# Recognizing the loops and strands of a HypC-family chaperone

A protein surface that mixes hydrophobic side chains with exposed peptide groups poses a double problem: a partner must cover the nonpolar parts while compensating any polar groups it removes from water. The target here, a HypC/HybG/HupF family hydrogenase formation chaperone from Actinomycetota, presents such a surface to an 89-residue minibinder. The structures and all effects on binding come from a computational model, not from measurement.

Target sequence: MCVGIPAKIIAITPGVLPMARVLLNGEELDCQLAYFPEAQIGDYVLLQNGFVMDVLDPQAAADSLAAFAELGVIELSAEAG

Starting binder: HPSPAELRHRKRVARVKAALEQVLRYLIREKEPGDEEADETIEVLEQAIALIDEERYREALQATRDLHAEYPGSDLVYDIVRIAAPLVQ

Predicted structure:
Amino acid sequence: MCVGIPAKIIAITPGVLPMARVLLNGEELDCQLAYFPEAQIGDYVLLQNGFVMDVLDPQAAADSLAAFAELGVIELSAEAG
Amino acid sequence: HPSPAELRHRKRVARVKAALEQVLRYLIREKEPGDEEADETIEVLEQAIALIDEERYREALQATRDLHAEYPGSDLVYDIVRIAAPLVQ
Repeated sequence: MCVGIPAKIIAITPGVLPMARVLLNGEELDCQLAYFPEAQIGDYVLLQNGFVMDVLDPQAAADSLAAFAELGVIELSAEAG
Repeated sequence: HPSPAELRHRKRVARVKAALEQVLRYLIREKEPGDEEADETIEVLEQAIALIDEERYREALQATRDLHAEYPGSDLVYDIVRIAAPLVQ
């Protein structure tokens, strides 16, 4: 269950409706970039219903991920970055 | 000064409109002659964009849902409905 956990864009498939592959809590999934075609690999995003709905400030994403990890909701990778 | 909620709403609407315009430009450029689904999709996108400009958001979304009812197996039309859904919150 996702409650606003930031996901990291790790790949982008360009097109009229571009798609992103994201890493969310250790899992890879595909999502739509229709609202944020300017997003880049490495960006942290919030997802809803298979769409990127927001692109986060990097510090806000880091703080959010740390908070979720402290609560035991996610596990941060040793290769975070 | 618009409120933070109005700013978020304006940004959401602008993002929806830009995405619909992108699909519209693609279809106009790429459709095959005689492709009825593409022709109707273009017409509905133009209608929805005009309705968005008039701040008639429920009507814009409904136009995309009506298109989906005619083409329920179309992935593109389904994506258009999903793209338009945040117009109504």

The binder's helix 1 lies against two target loops, one bearing Val16 and Leu17, the other running from Ala34 to Glu38. Helix 4 also meets these loops and reaches target Asn49 and the strand residue Phe51. All mutations are in the binder. Each mutant is made from and compared with the reference, the best design so far, which at first is the starting binder.

## Gln22Arg

Gln22, on helix 1, only grazes target Val16. With arginine in its place, computed binding goes up sharply, and the mutant becomes the reference.

Arg22 hydrogen-bonds to the backbone of target Ala34 and lies against Pro37. Its length probably lets it deliver a donor to the loop while covering the proline ring. Elsewhere, binder Arg12 now meets target Met53, binder Ile83 meets target Leu17, and binder Asp79 hydrogen-bonds to target Gln32.

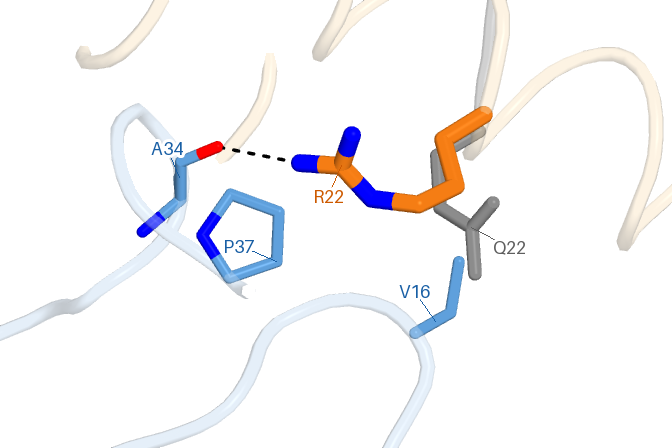
Gln22Arg, with the old side chain gray, the new one orange, and target Val16, Ala34 and Pro37 blue. Each close-up shows one of several predicted models, with close polar atoms joined by dashes; the text counts only contacts that most of the models share.

## Val23Ile and Ile28Leu

On helix 1, Val23 rests on target Leu17, while Ile28 has no lasting target contact. The double mutant is more likely to bind, by the model, and both mutations are carried forward.

Ile23 still meets Leu17, although binder Ile83 no longer does, and Leu28 stays out of the interface. The extra carbon at position 23 may improve the hydrophobic fit, but this comparison cannot separate the two changes.

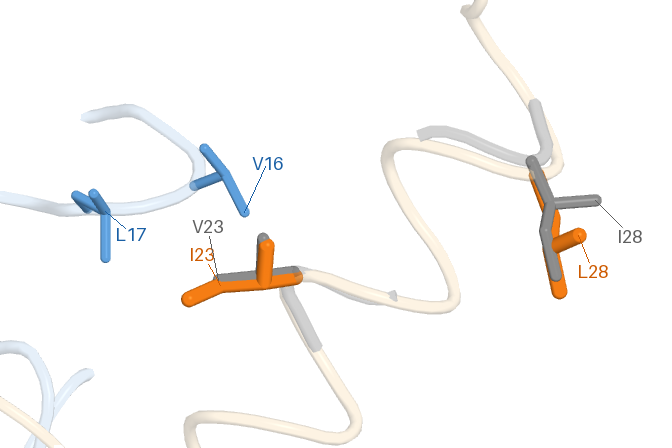
Val23Ile and Ile28Leu, with target Val16 and Leu17.

## Arg12Leu, Val16Thr and Asp79Ser

Binder Arg12 touches target Met53, and binder Val16 touches target Tyr35. Asp79, on helix 4, contacts target Leu17 and hydrogen-bonds to Gln32. Together the mutations are expected to enhance affinity, and all three enter the reference.

Leu12 covers both Tyr35 and Met53, Thr16 only brushes Tyr35, and Ser79 keeps the Leu17 contact without the hydrogen bond. Binder Ile23 and Leu76 gain contacts with target Val16 and Leu17, respectively. Wider nonpolar coverage plausibly outweighs the lost bond.

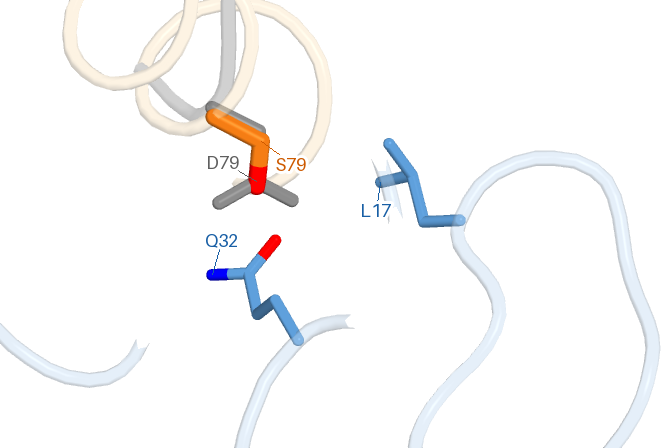
Asp79Ser, with target Leu17 and Gln32.

## Arg22Leu and Tyr26Ile

Arg22 engages the target's Ala34 backbone and Pro37, and Tyr26, a helical turn away, lies on target Val16. Computed binding goes down when both become aliphatic, so the reference stands.

Ile26 retains its contact, but Leu22 hardly reaches Pro37, and binder Ile23 loses target Leu17. A leucine side chain cannot donate a hydrogen bond, which is a likely part of the cost.

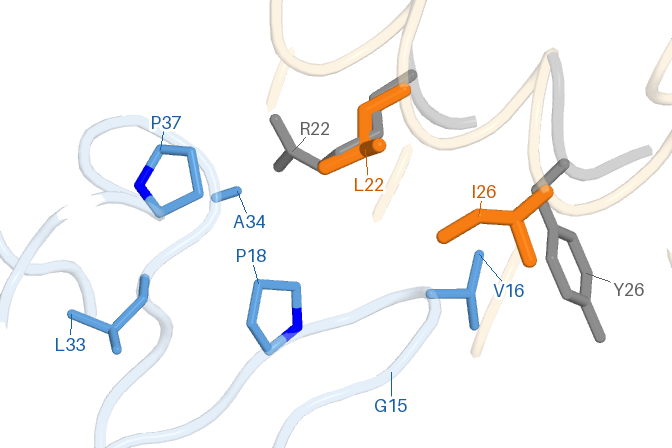
Arg22Leu and Tyr26Ile, with target residues including Val16, Ala34 and Pro37.

## Ile23Leu, Leu76Asp and Ile83Asn

Ile23 touches target Val16 and Leu17, and Leu76 shares Leu17. Ile83, on helix 4, sits against target Ala34, Tyr35 and Phe51, with a backbone hydrogen bond to Tyr35. By the model, this mutant is far less likely to bind, and it is dropped.

No reliable bound arrangement emerges. Putting a carboxylate and an amide against nonpolar surfaces probably costs hydration with little in return.

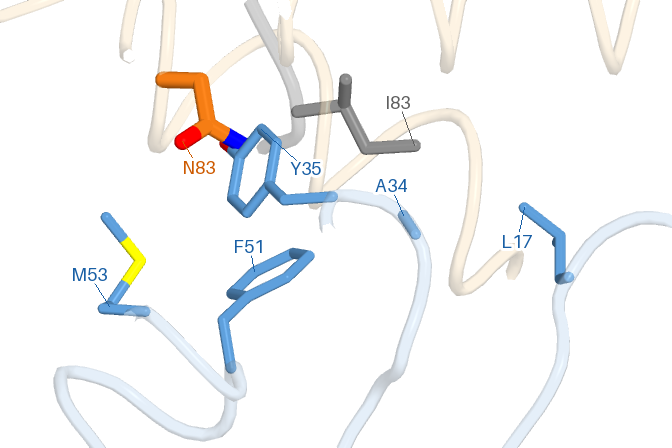
Ile83Asn laid onto the reference pose, with target Leu17, Ala34, Tyr35, Phe51 and Met53.

## Ala19Leu and Tyr26Ile

The methyl group of Ala19, on helix 1, meets target Ala34, while Tyr26 covers target Val16. The pair of mutations is expected to reduce affinity greatly and is not kept.

The model cannot place the binder with confidence. Since an earlier mutant with Ile26 still docks, suspicion falls on Leu19, which may be too large for the space beside Ala34.

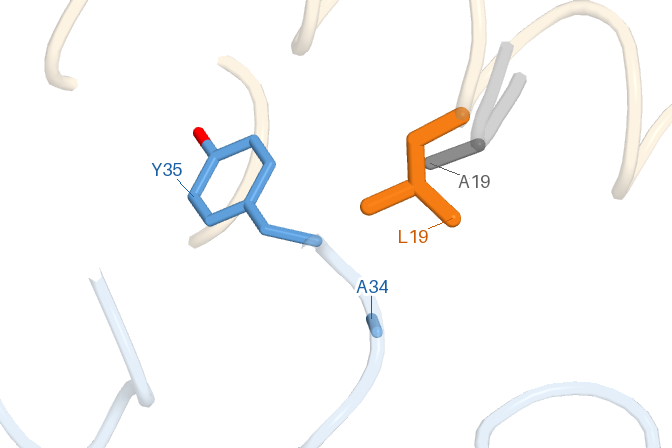
Ala19Leu, with target Ala34 and Tyr35.

## Ile23Val, His68Arg and Ser79Asp

Ile23 spans target Val16 and Leu17, Ser79 touches Leu17, and His68, on helix 3, has no regular target partner. Computed binding falls steeply, leaving the reference unchanged.

The binder shifts, and none of the new residues holds a target contact. Helix 4 also loses its Leu76 contact with target Leu17, its Ile83 packing against Tyr35 and its Arg82 bond to Asn49. A smaller side chain and a new charge near Leu17 may jointly unsettle the interface.

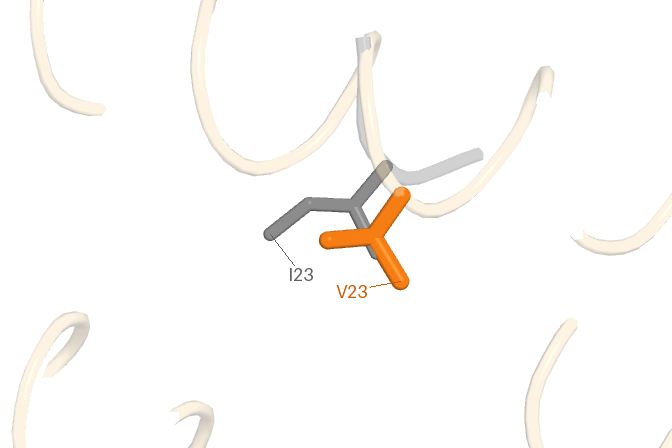
Ile23Val, with the old binder laid onto the new pose and no target residue near enough to draw.

## Arg22Lys and Arg82Leu

Both arginines hydrogen-bond to target backbone, Arg22 at Ala34 and Arg82 at Asn49, while leaning on Pro37 and Phe51, respectively. Replacing them makes binding less likely, by the model, and the arginines stay.

Lys22 turns to the backbone of target Gly15 and touches Val16. Leu82 keeps Phe51 but forms no hydrogen bond, and binder Ile83 stops packing against target Tyr35. Positive charge alone apparently does not reproduce the geometry of Arg22.

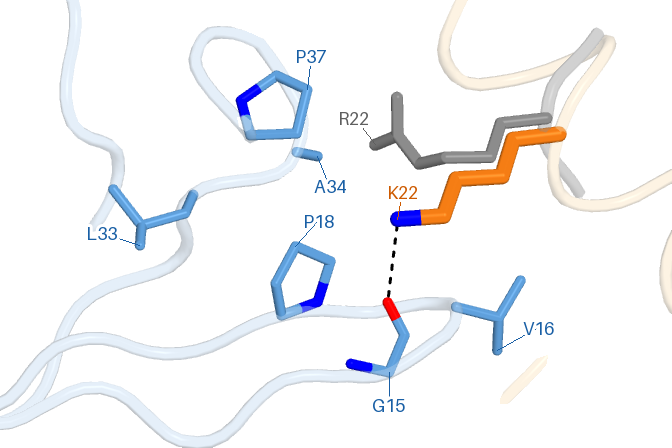
Arg22Lys, with target residues including Gly15, Val16, Ala34 and Pro37.

## Leu12Phe, Ala19Met and Ile23Asn

Along helix 1, Leu12 covers target Tyr35 and Met53, Ala19 faces Ala34, and Ile23 meets the target's Val16 and Leu17. A large drop in computed binding follows, and the mutant is set aside.

There is no dependable pose to inspect. Methionine may crowd Ala34, and asparagine is a poor chemical match for two aliphatic partners, but the individual effects are unresolved.

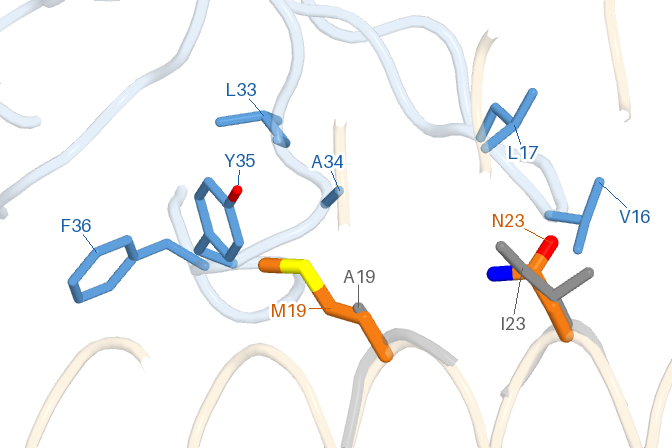
Ala19Met and Ile23Asn laid onto the reference pose, with target residues including Val16, Leu17 and Ala34.

## Arg15Lys, Thr16Arg and Ile23Leu

Arg15 lies on target Tyr35 and Phe36, bonds to the Tyr35 backbone and forms a salt bridge with Glu38. Binder Thr16 skims Tyr35, and Ile23 contacts target Val16 and Leu17. These mutations are expected to reduce affinity severely, and none is retained.

The binder's placement becomes uncertain. Lysine probably cannot serve backbone and carboxylate together as guanidinium does. However, Arg16 adds bulk, and Leu23 also occurs in an earlier unfavorable mutant, so either could contribute.

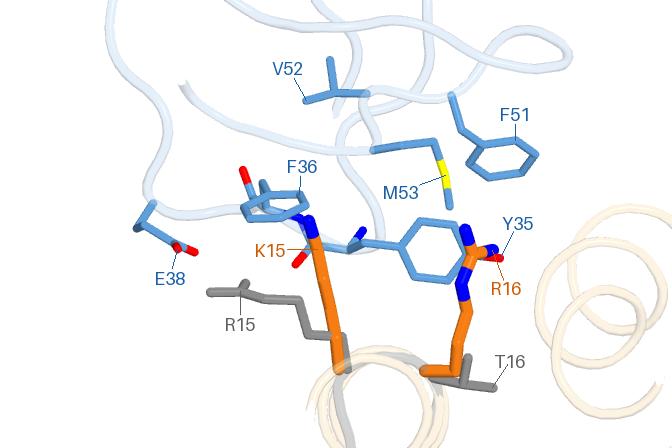
Arg15Lys and Thr16Arg laid onto the reference pose, with target residues including Tyr35, Phe36 and Glu38.

## Pro86Phe

Pro86, on helix 4, makes only glancing contact with target Tyr35. With phenylalanine here, computed binding goes down sharply, so proline remains.

Phe86 reaches target Tyr35, Phe51 and Met53, seemingly attractive contacts that do not explain the loss. Proline's influence on the local backbone shape may matter more than the added surface.

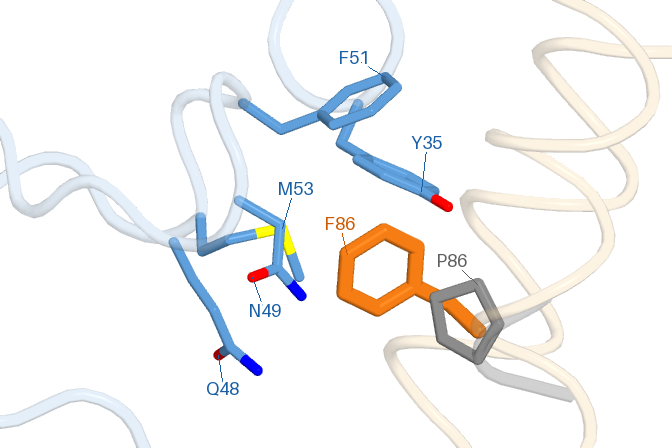
Pro86Phe, with target residues including Tyr35, Phe51 and Met53.

## Arg82Ser and Ile83Trp

Arg82 bonds to the target's Asn49 backbone and rests on Phe51, beside Ile83, which fits against target Ala34, Tyr35 and Phe51. The model finds this mutant much less likely to bind, and the reference holds.

Trp83 preserves the isoleucine's contacts and adds target Leu17, while Ser82 touches Phe51 without bonding to Asn49. The missing bond, the bulky indole or both may be responsible.

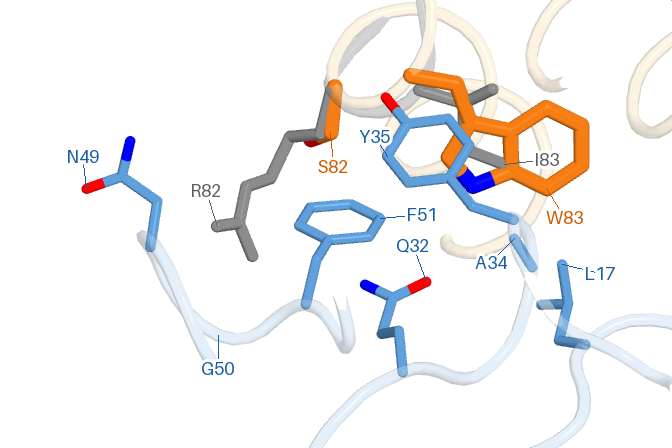
Arg82Ser and Ile83Trp, with target residues including Leu17, Ala34, Tyr35, Asn49 and Phe51.

## Ala19Phe

Ala19, which faces target Ala34, now changes alone. Phenylalanine is expected to reduce affinity greatly and is not adopted.

As in the mutants carrying leucine or methionine here, no convincing complex forms. All three results suggest that helix 1 approaches the loop too closely to admit a large side chain.

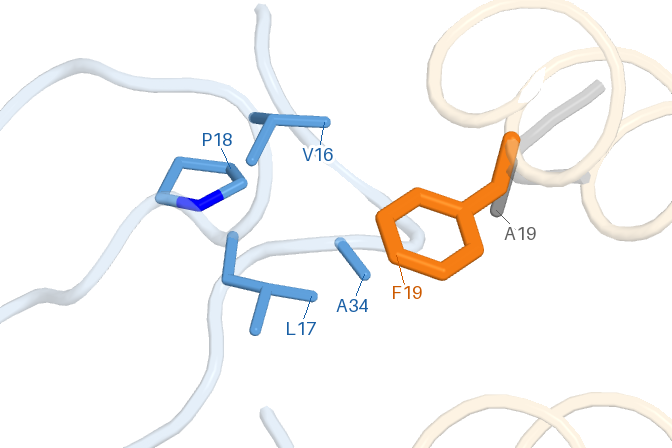
Ala19Phe, with target Val16, Leu17, Pro18 and Ala34.

## Ile23Val

Ile23 bridges target Val16 and Leu17, and this mutation restores the starting residue. Computed binding goes down, so isoleucine is kept.

Val23 reaches only Leu17. That target residue also loses binder Leu76 and Ser79, though it gains Ile83. The isolated change supports a role for isoleucine's extra carbon, perhaps in seating the loop against both helices.

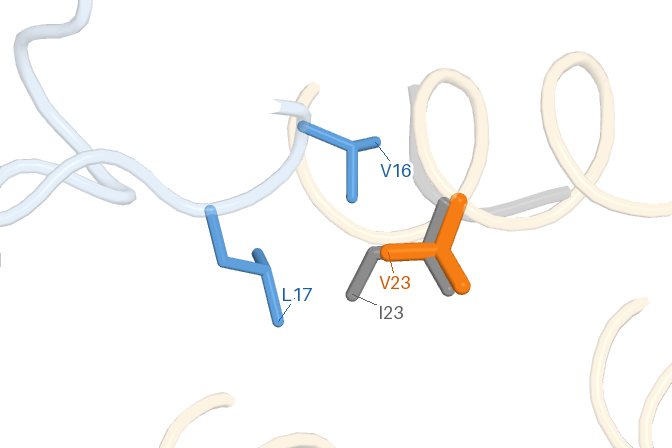
Ile23Val, with target Val16 and Leu17.

## Lys31Arg

Lys31 sits in a binder loop with no persistent target contact. Computed binding is essentially unchanged by the mutation, and the reference stays.

Arg31 likewise finds no partner, consistent with a neutral exchange of like charges outside the interface.

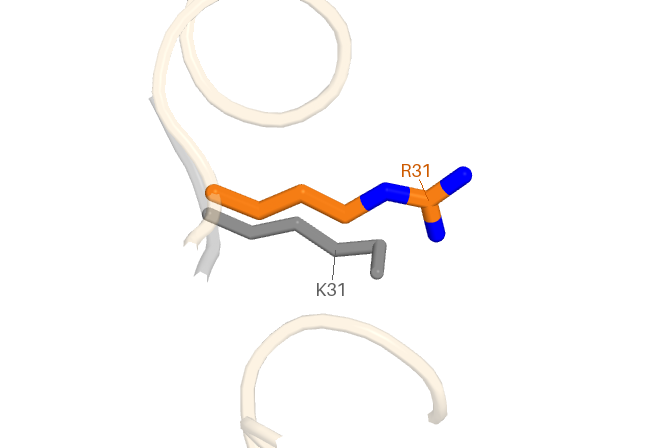
Lys31Arg, with no target residue close enough to draw.

## Leu12Val and Arg82Lys

Leu12 lies across target Tyr35 and Met53, and Arg82 engages target Phe51 and the Asn49 backbone. By the model, the mutant is less likely to bind, and it is not carried forward.

Val12 scarcely reaches Met53, Lys82 keeps Phe51 without the hydrogen bond, and binder Ile23 loses target Leu17. Both replacements preserve chemical class but appear to lack the necessary reach.

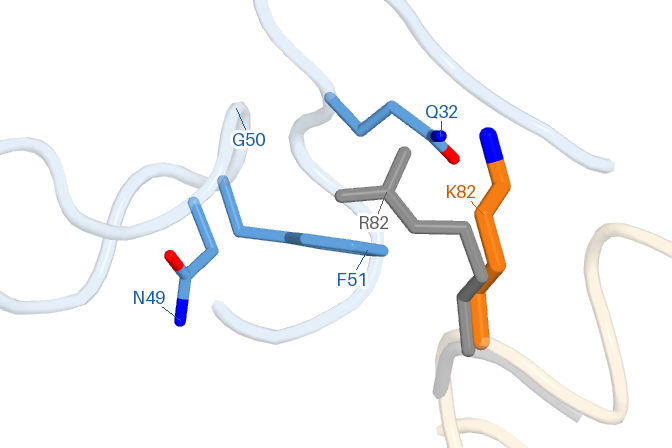
Arg82Lys, with target Gln32, Asn49, Gly50 and Phe51.

## Leu12Phe, Leu76Phe and Ser79Met

Leu12 contacts target Tyr35 and Met53, while Leu76 and Ser79 share target Leu17. Enlarging all three leaves expected affinity about the same, and the reference is retained.

Those contacts persist, with Phe12 adding target Phe36 and Met79 adding target Phe51. Binder Arg8 reaches target Met1, and binder Pro86 takes over from Ile83 in packing against Tyr35. These positions seem to have room for bulk, without net benefit.

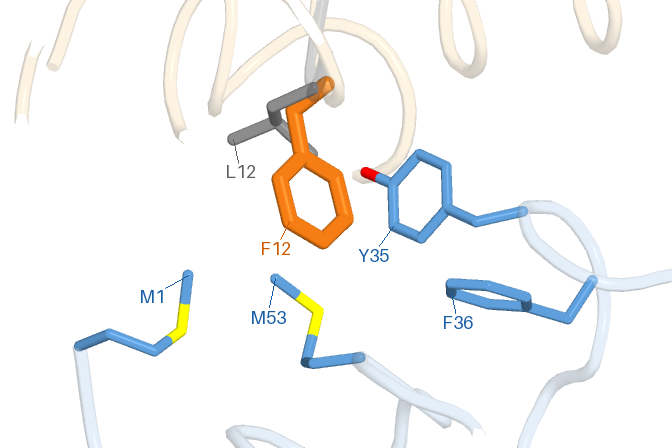
Leu12Phe, with target Met1, Tyr35, Phe36 and Met53.

## Thr16Tyr, Leu76Phe and Ile83Lys

Thr16 lightly touches target Tyr35, Leu76 meets target Leu17, and Ile83 occupies the target patch of Ala34, Tyr35 and Phe51. Computed binding drops heavily, and the mutant is discarded.

The model settles on no trustworthy pose. Phe76 is tolerated in the preceding combination, so burial of the Lys83 charge is a likelier cause, although Tyr16 may also interfere.

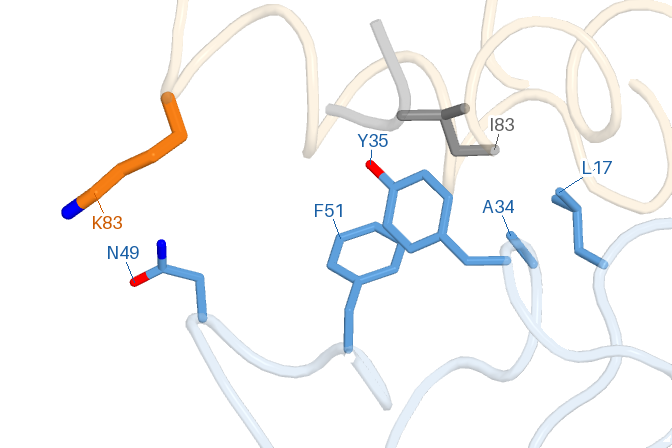
Ile83Lys laid onto the reference pose, with target Leu17, Ala34, Tyr35, Asn49 and Phe51.

## The resulting binder

The best design carries Arg12Leu, Val16Thr, Gln22Arg, Val23Ile, Ile28Leu and Asp79Ser. Its computed binding is far above that of the starting binder, and its interface is predicted with confidence.

Final sequence: HPSPAELRHRKLVARTKAALERILRYLLREKEPGDEEADETIEVLEQAIALIDEERYREALQATRDLHAEYPGSDLVYSIVRIAAPLVQ

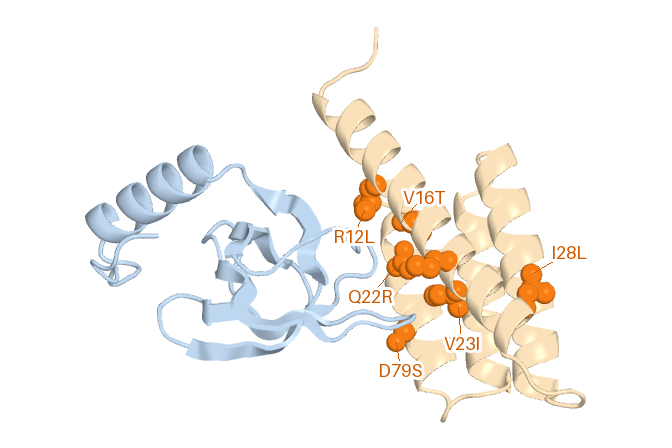
The final complex, with the target pale blue, the binder pale orange and side chains that differ from the start as orange spheres.

## What the predictions favor

The predictions favor arginines that combine packing with hydrogen bonds to the target's backbone: binder Arg15 at Tyr35, with a salt bridge to Glu38, Arg22 at Ala34, and Arg82 at Asn49. Only Arg22 is supported by a single mutation, but every mutant replacing one of the three, even with lysine, has lower computed binding.

Among these polar anchors, the model prefers closely sized nonpolar residues: alanine at binder position 19 against target Ala34, isoleucine at 23 across target Val16 and Leu17, and isoleucine at 83 on target Ala34, Tyr35 and Phe51. Binder position 12 accepts leucine or phenylalanine over target Tyr35 and Met53. Binder Tyr26 covers target Val16, and positions 76 and 79 tolerate larger hydrophobic groups beside target Leu17.

The predictions argue against bulk at binder position 19 and phenylalanine in place of Pro86. On the less direct evidence of combined mutations, they also disfavor polar, charged or oversized residues at 83 and carboxylates near target Leu17. Added contacts alone do not raise predicted affinity at this site, which favors side chains that fit the available space and preserve the hydrogen bonds to the target's backbone.